# A nanobody against an antibiotic biosynthesis monooxygenase, swap by swap

Our target was an antibiotic biosynthesis monooxygenase from Hyphomicrobiales: MSAAKIYLDGYLDIPPDRREDVLSALPKHVELTLAEPGCLKFEVVESTEIAGRLLVSEIFVDQAAFEAHQTRNRASDWFRITAGIERHFEVREG

Our starting binder was a nanobody of 118 residues: EVQLVESGGGLVQPGRSLTLSCAASGFSVSTWAVGWYRQAPGKQRELVAAIFRDVIIYADSVKGRFTISRDNAKNSIYLQMNSLRPEDTALYYCAAKDPGVRVAELYWGQGTQVTVSS

The two are predicted to dock like this:
Amino acid sequence: MSAAKIYLDGYLDIPPDRREDVLSALPKHVELTLAEPGCLKFEVVESTEIAGRLLVSEIFVDQAAFEAHQTRNRASDWFRITAGIERHFEVREG
Amino acid sequence: EVQLVESGGGLVQPGRSLTLSCAASGFSVSTWAVGWYRQAPGKQRELVAAIFRDVIIYADSVKGRFTISRDNAKNSIYLQMNSLRPEDTALYYCAAKDPGVRVAELYWGQGTQVTVSS
């Protein structure tokens, strides 16, 4: 029996004064995350409806892959560059 | 058809070295995200090392001891394991995914056993 996949969906709202730095850091963050074989989906797109909002959708193959990603992310430049920006994420098992 | 075939496992004494190989077919190791996982009895499967483009990832427990590499001409990836410890005992799996699709599938090999015992 395979372990349940982990789904994360949500958004973060980037303050205007931090937009350039966050968007400049985003491509590397995506590349590092896509390098994780257990990351099945990693999508971050700018909202067309709410200025400054990044929409996030992620799928991980199991809980262990999700936890490994969270650990790497907390040590990453992305985490430091986005410090203090509130995440509005929902996590579920599928 | 995507296939991954691991080899190189065995029984070794602590402190010795092993090289694991993974022969890939049905995709190019130069363009996919590929790596090694391991699972010890009673434990969750864990990522050991992965490589994608210029990015290499290692688990903290193996940094400085293990090296992942790939050979694009042979369409293979390798795991050089130095300074082996009993806690490295596990079934080692090669794994790969296409990072270019919106929702990827993770492909696995059958695994190769590494046993480190005095």

Let's begin with the site, numbering each chain sequentially rather than by an antibody scheme. On the target, a helix carrying Glu31, Leu32, Leu34 and Ala35 ran into a loop, Glu36 to Cys39, and then a strand carrying Leu40, Lys41 and Glu43. The binder's CDR2 lay against the helix, its framework residues Tyr37 and Leu47 met the loop, and its CDR3 stretched from the helix end along the strand.

Every structure here was modelled, and every binding outcome was a prediction rather than a measurement.

## CDR2 at the helix end

The binder bearing F52Y was predicted to stick to the target better than the start, and it became the running best. In CDR2, Tyr52 rested on target Leu34 and Ala35, just as phenylalanine had. Elsewhere, binder Arg45 picked up target Met1, and binder Arg102 stopped packing against target Lys41. The added hydroxyl may suit a partly exposed ring, but the contacts offered no clear explanation.

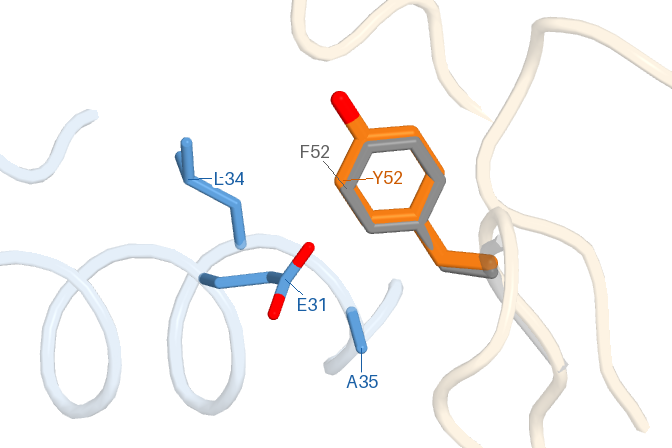
F52Y beside target Glu31, Leu34 and Ala35, with the old side chain gray, the new one orange and target residues blue. The close-ups each come from a single predicted structure, whose polar contacts are dashed; the text goes by what most predictions agree on, which may be fewer bonds.

## CDR3 along the loop and strand

Binding was next assessed for K97R+G100L, and this candidate was predicted to bind far less strongly than the running best. Binder Lys97 had donated hydrogen bonds to the target backbone at Leu34, Glu36 and Cys39. Arginine traded the Glu36 bond for one to Pro37 and spread onto Cys39 and Leu40, while binder position 100 made no lasting contact either way. Lysine's compact ammonium group may fit those carbonyls better, though losing a flexible glycine could also have hurt.

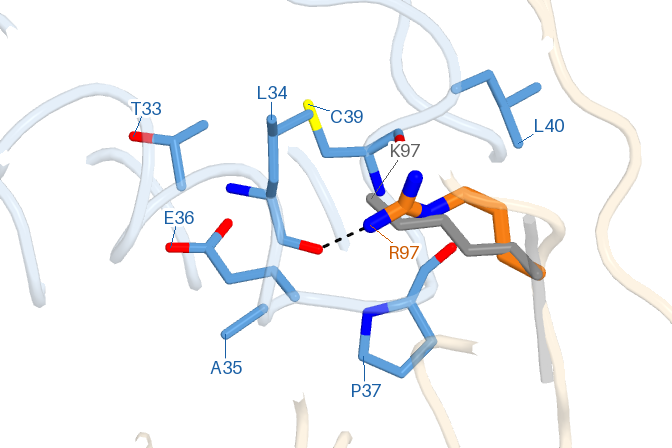
K97R among target Leu34, Glu36, Pro37, Cys39 and Leu40.

The binder was then changed by V34I+V103F, and predicted binding fell sharply. In CDR1, position 34 lost its faint touch on target Pro37. In CDR3, Phe103 met target Lys41 and Ile59, as valine had. The ring may have been too bulky, but such similar contacts left the cause open.

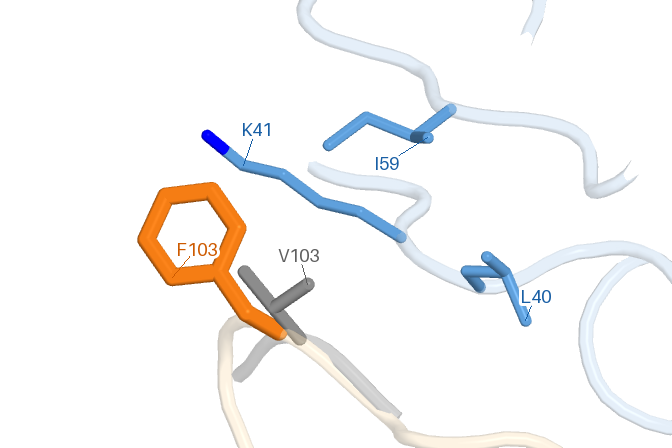
V103F against target Leu40, Lys41 and Ile59.

The candidate carrying A104I was expected to hold the target far worse than the running best. Binder Ala104 had nestled against target Leu40, and their backbones had shared a hydrogen bond. With isoleucine, the binder could not be placed reliably. Backbone pairing needs a close approach, which a branched side chain probably obstructed.

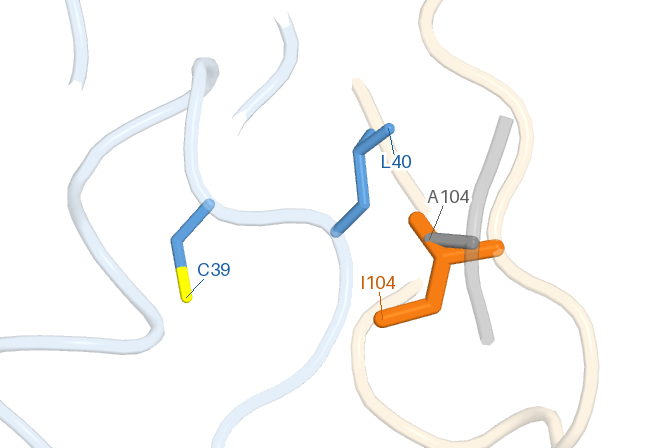
A104I next to target Cys39 and Leu40.

For V103E+L106F, computed binding was far weaker, and no dependable arrangement emerged. Binder Val103 had lain against target Lys41 and Ile59, and binder Leu106 against target Pro37 and Val61. You might expect glutamate to welcome a nearby lysine, but it put charge where a nonpolar group had packed. That, the larger ring at 106, or both could have been responsible.

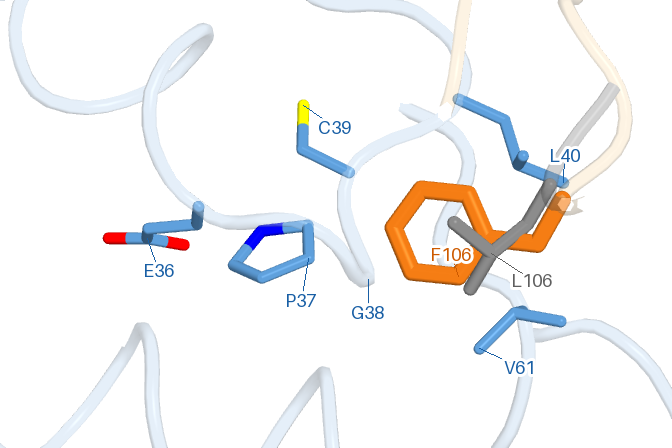
L106F near target Pro37, Leu40 and Val61.

## CDR2 on the helix face

With V55I+I57L came an enhancement in predicted binding, and both swaps were carried forward. Binder Ile55 kept valine's partners, target Glu31, Leu32 and Ala35. Binder Leu57 kept target Ala35 and Glu36 but no longer reached Arg72, and binder Gln44 left target Ala64. With no new partners, a snugger nonpolar fit on the helix is plausible, though neither swap can take the credit alone.

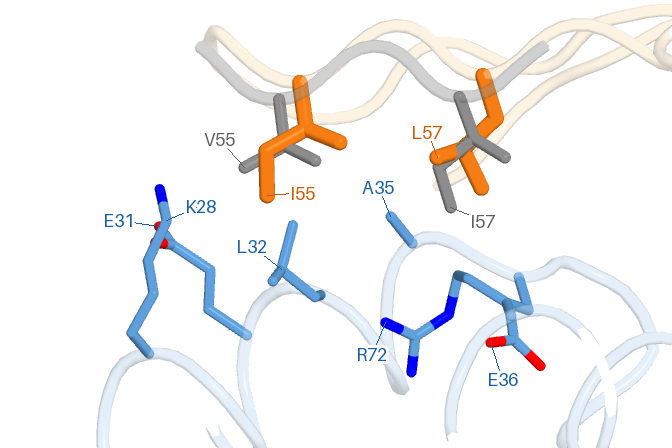
V55I+I57L along target Glu31, Leu32, Ala35, Glu36 and Arg72.

## The flanks of the target loop

The binder bearing A104W was predicted to stick far worse than the running best. Where alanine had paired with the backbone of target Leu40, tryptophan gave no trustworthy complex. As with isoleucine, lack of room seems the likely reason.

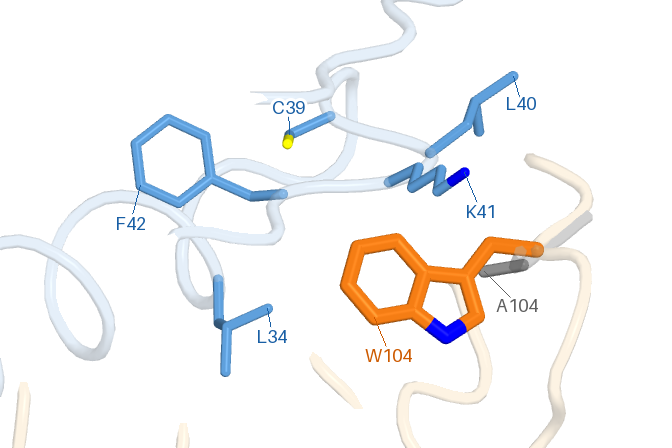
A104W beside target Leu34 and Cys39 through Phe42.

When Y52F+L106W was assessed, modelled binding was far weaker, and the binder's placement was uncertain. Position 52, which had faced target Leu34 and Ala35, merely returned to a residue that had docked in the starting design. Suspicion therefore fell mainly on binder Trp106, probably too large for leucine's place against target Pro37 and Val61.

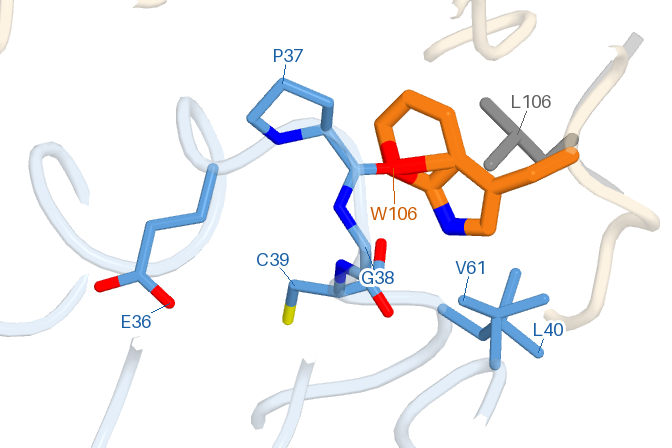
L106W near target Glu36 through Leu40, and Val61.

The binder was changed by Y52R+I55V, and what followed was impaired predicted binding. Both positions kept their partners on the helix, and binder Gln44 regained target Ala64, but binder Arg53 lost its salt bridge to target Glu31. A second arginine next door may have disturbed that bridge, and the smaller valine may have packed less well.

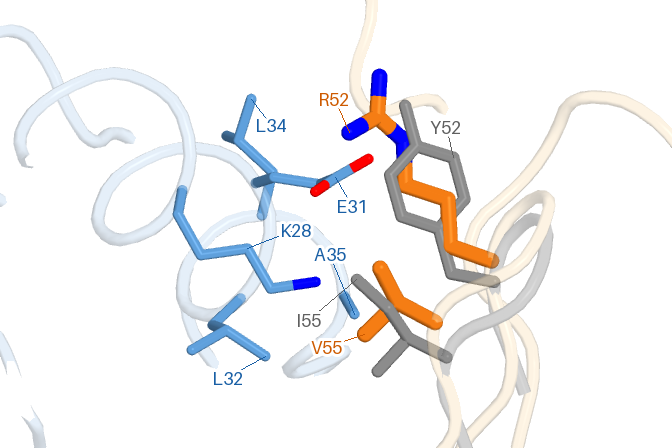
Y52R+I55V against target Glu31, Leu32, Leu34 and Ala35.

The candidate with Y52M+V103Y was expected to grip far less well than the running best. Binder Met52 still covered target Leu34 and Ala35, but Tyr103 lost valine's hold on target Lys41 and Ile59. Binder Leu47 also left target Pro37, and binder Ile55 left target Leu32 and Ala35, while binder Arg45 gained a salt bridge to target Asp62. Such scattered changes suggest that the whole binder shifted.

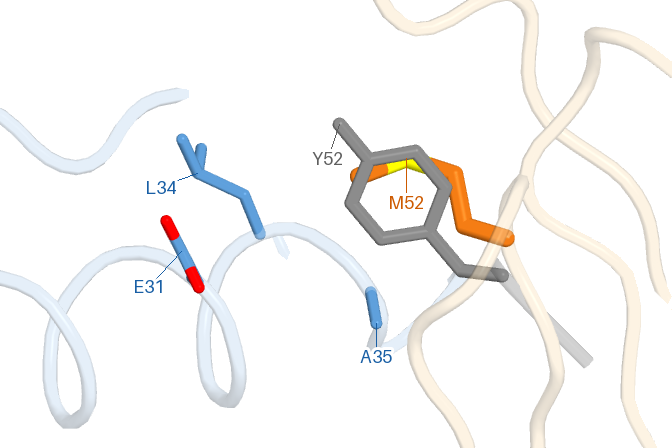
Y52M beside target Glu31, Leu34 and Ala35.

## Around the helix and target Pro37

Assessed against the running best, V34I+P99A was predicted to bind more strongly, and both swaps stayed. As before, binder position 34 only grazed target Pro37, and binder position 99 only grazed target Leu34. Binder Gln44 returned to target Ala64. The benefit may have been indirect, through the nanobody's internal packing or the shape of CDR3. In hindsight, it also made V103F the likelier culprit in V34I+V103F.

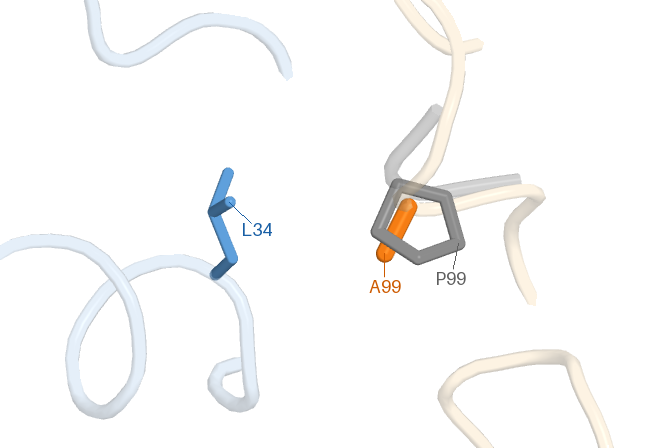
P99A next to target Leu34.

The swaps G35W+R53H brought a large drop in computed binding. In CDR1, Trp35 pressed on target Pro37, which glycine had only brushed, while binder Ala50 lost that proline and binder Tyr37 lost its hydrogen bond to the backbone of target Gly38. In CDR2, His53 gave up the salt bridge to target Glu31. Added CDR3 contacts with target Ile59 and Leu40 did not compensate. Crowding at the loop and the missing charge pair were both plausible causes.

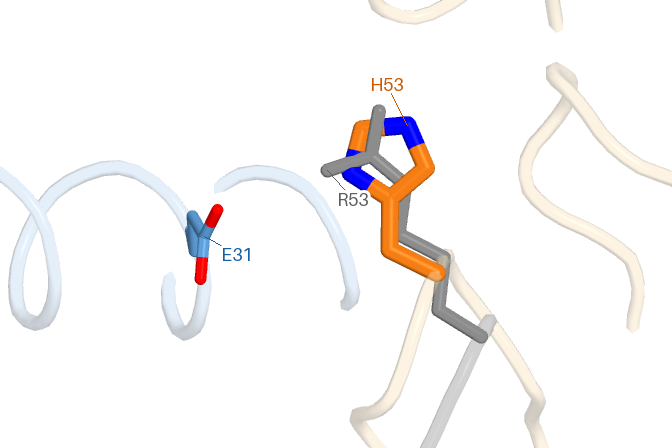
R53H facing target Glu31.

The binder bearing Y52G+R53N was predicted to adhere far worse than the running best. Neither new residue stayed in touch with the target, and binder Leu47 came off target Pro37. Glycine left nothing to cover target Leu34 and Ala35, and short, neutral asparagine could not form a salt bridge with target Glu31, so both swaps may have contributed.

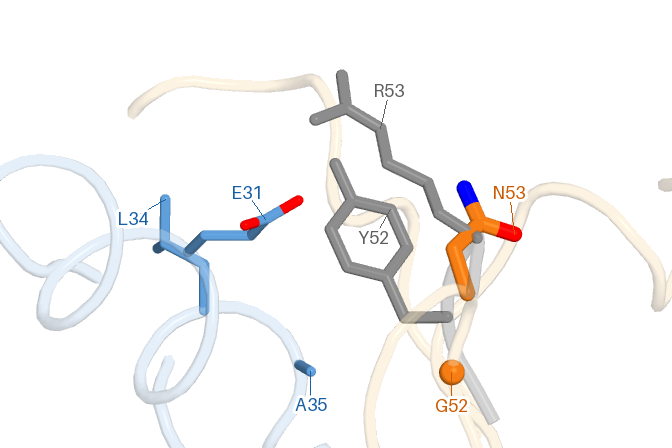
Y52G+R53N opposite target Glu31, Leu34 and Ala35.

## CDR3 from the loop to target Glu43

For the A104I+E105F candidate, modelled binding was far weaker. Binder Ile104 still touched target Leu40, but the backbone hydrogen bond was gone, and Phe105 lost glutamate's light contact with the same leucine. Binder Val103 slipped off target Lys41, while binder Arg45 paired with target Asp62. This fitted the idea that bulk at 104 pries CDR3 from the strand.

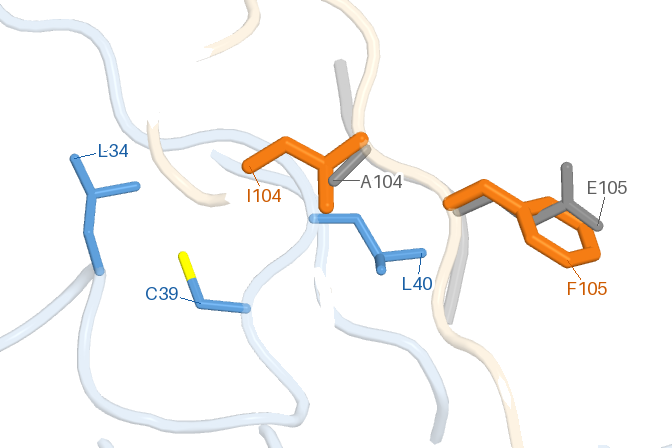
A104I+E105F near target Leu34, Cys39 and Leu40.

The binder was changed by G35V+K97Y, and predicted binding was severely impaired, with no reliable docking. Tyrosine could hardly reproduce the bonds from binder Lys97 to the backbone of target Leu34, Glu36 and Cys39. Valine at binder position 35 may also have crowded target Pro37.

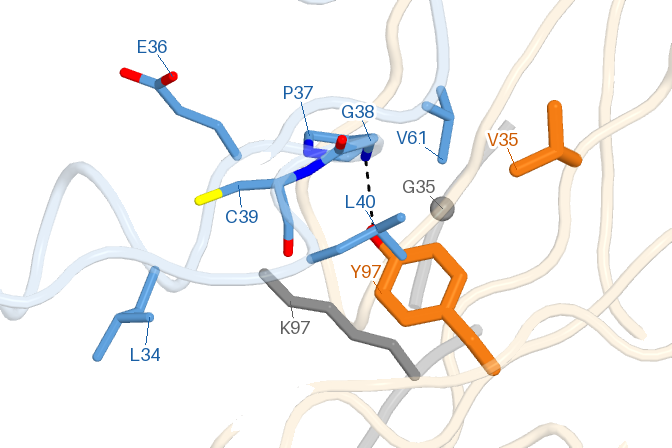
G35V+K97Y around target Leu34, Glu36, Pro37 and Cys39.

The candidate carrying K97M+L106Y was expected to stick far worse than the running best, and its position on the target was unresolved. Methionine resembles lysine in shape but cannot donate its hydrogen bonds to the target backbone. Tyrosine meanwhile put a ring where leucine had met target Pro37 and Val61. Either might explain the loss.

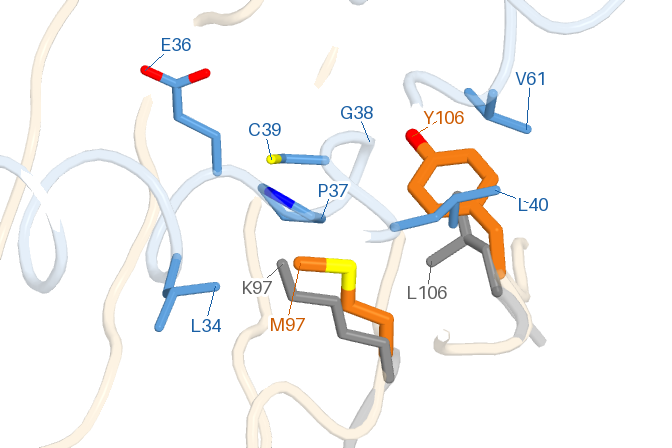
K97M+L106Y around target Leu34, Glu36, Pro37, Cys39 and Val61.

Binding was assessed for R102Y, and the candidate was predicted to bind about as strongly as the running best, so the swap was not kept. Binder Arg102 had formed a salt bridge with target Glu43. Tyrosine instead hydrogen-bonded to target Lys41 and Glu43 and lay against both, apparently an even trade.

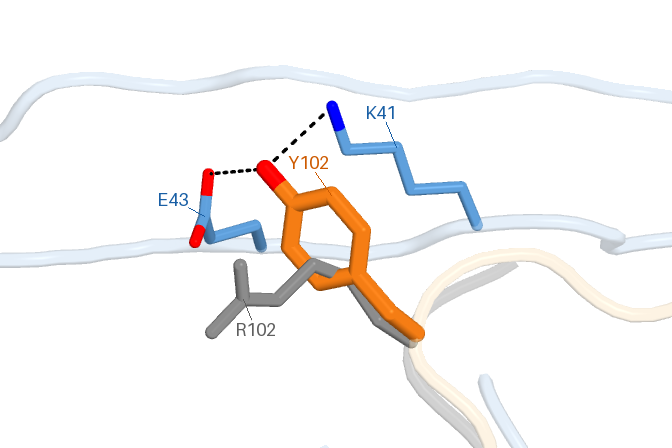
R102Y beside target Lys41 and Glu43.

## The whole interface

The best design overall carried V34I+F52Y+V55I+I57L+P99A: EVQLVESGGGLVQPGRSLTLSCAASGFSVSTWAIGWYRQAPGKQRELVAAIYRDIILYADSVKGRFTISRDNAKNSIYLQMNSLRPEDTALYYCAAKDAGVRVAELYWGQGTQVTVSS

It was predicted to bind far better than the start, with a confidently modelled interface.

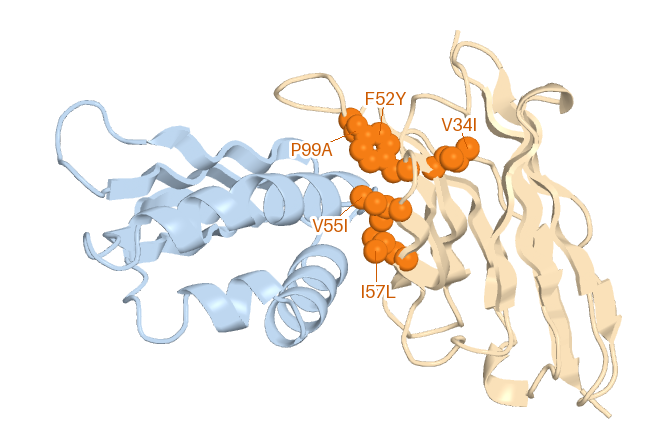
The whole final complex, with the target pale blue, the binder pale orange and side chains that differ from the start as orange spheres.

So what did this target want? On its helix, the predictions favored binder Tyr52 over phenylalanine, the aliphatic pair Ile55 and Leu57, and Arg53 facing target Glu31. At its loop, they favored binder Lys97 bonding to the backbone, with binder Tyr37, Leu47, Ala50 and Leu106 gathered around target Pro37. Along its strand, they favored a small Ala104 and a compact Val103 in the binder, while position 102 accepted arginine or tyrosine. At the binder's margin of contact, Ile34 and Ala99 were favored as a pair.

The clearest thing to avoid was bulk at binder position 104, where single swaps isolated the predicted penalty. Paired swaps also argued, less directly, against rings at 103 or 106, charge at 103, enlarging Gly35, and replacing Lys97 or Arg53. Overall, the predictions favored modest changes of shape that preserved the binder's hydrogen bonds to the target backbone.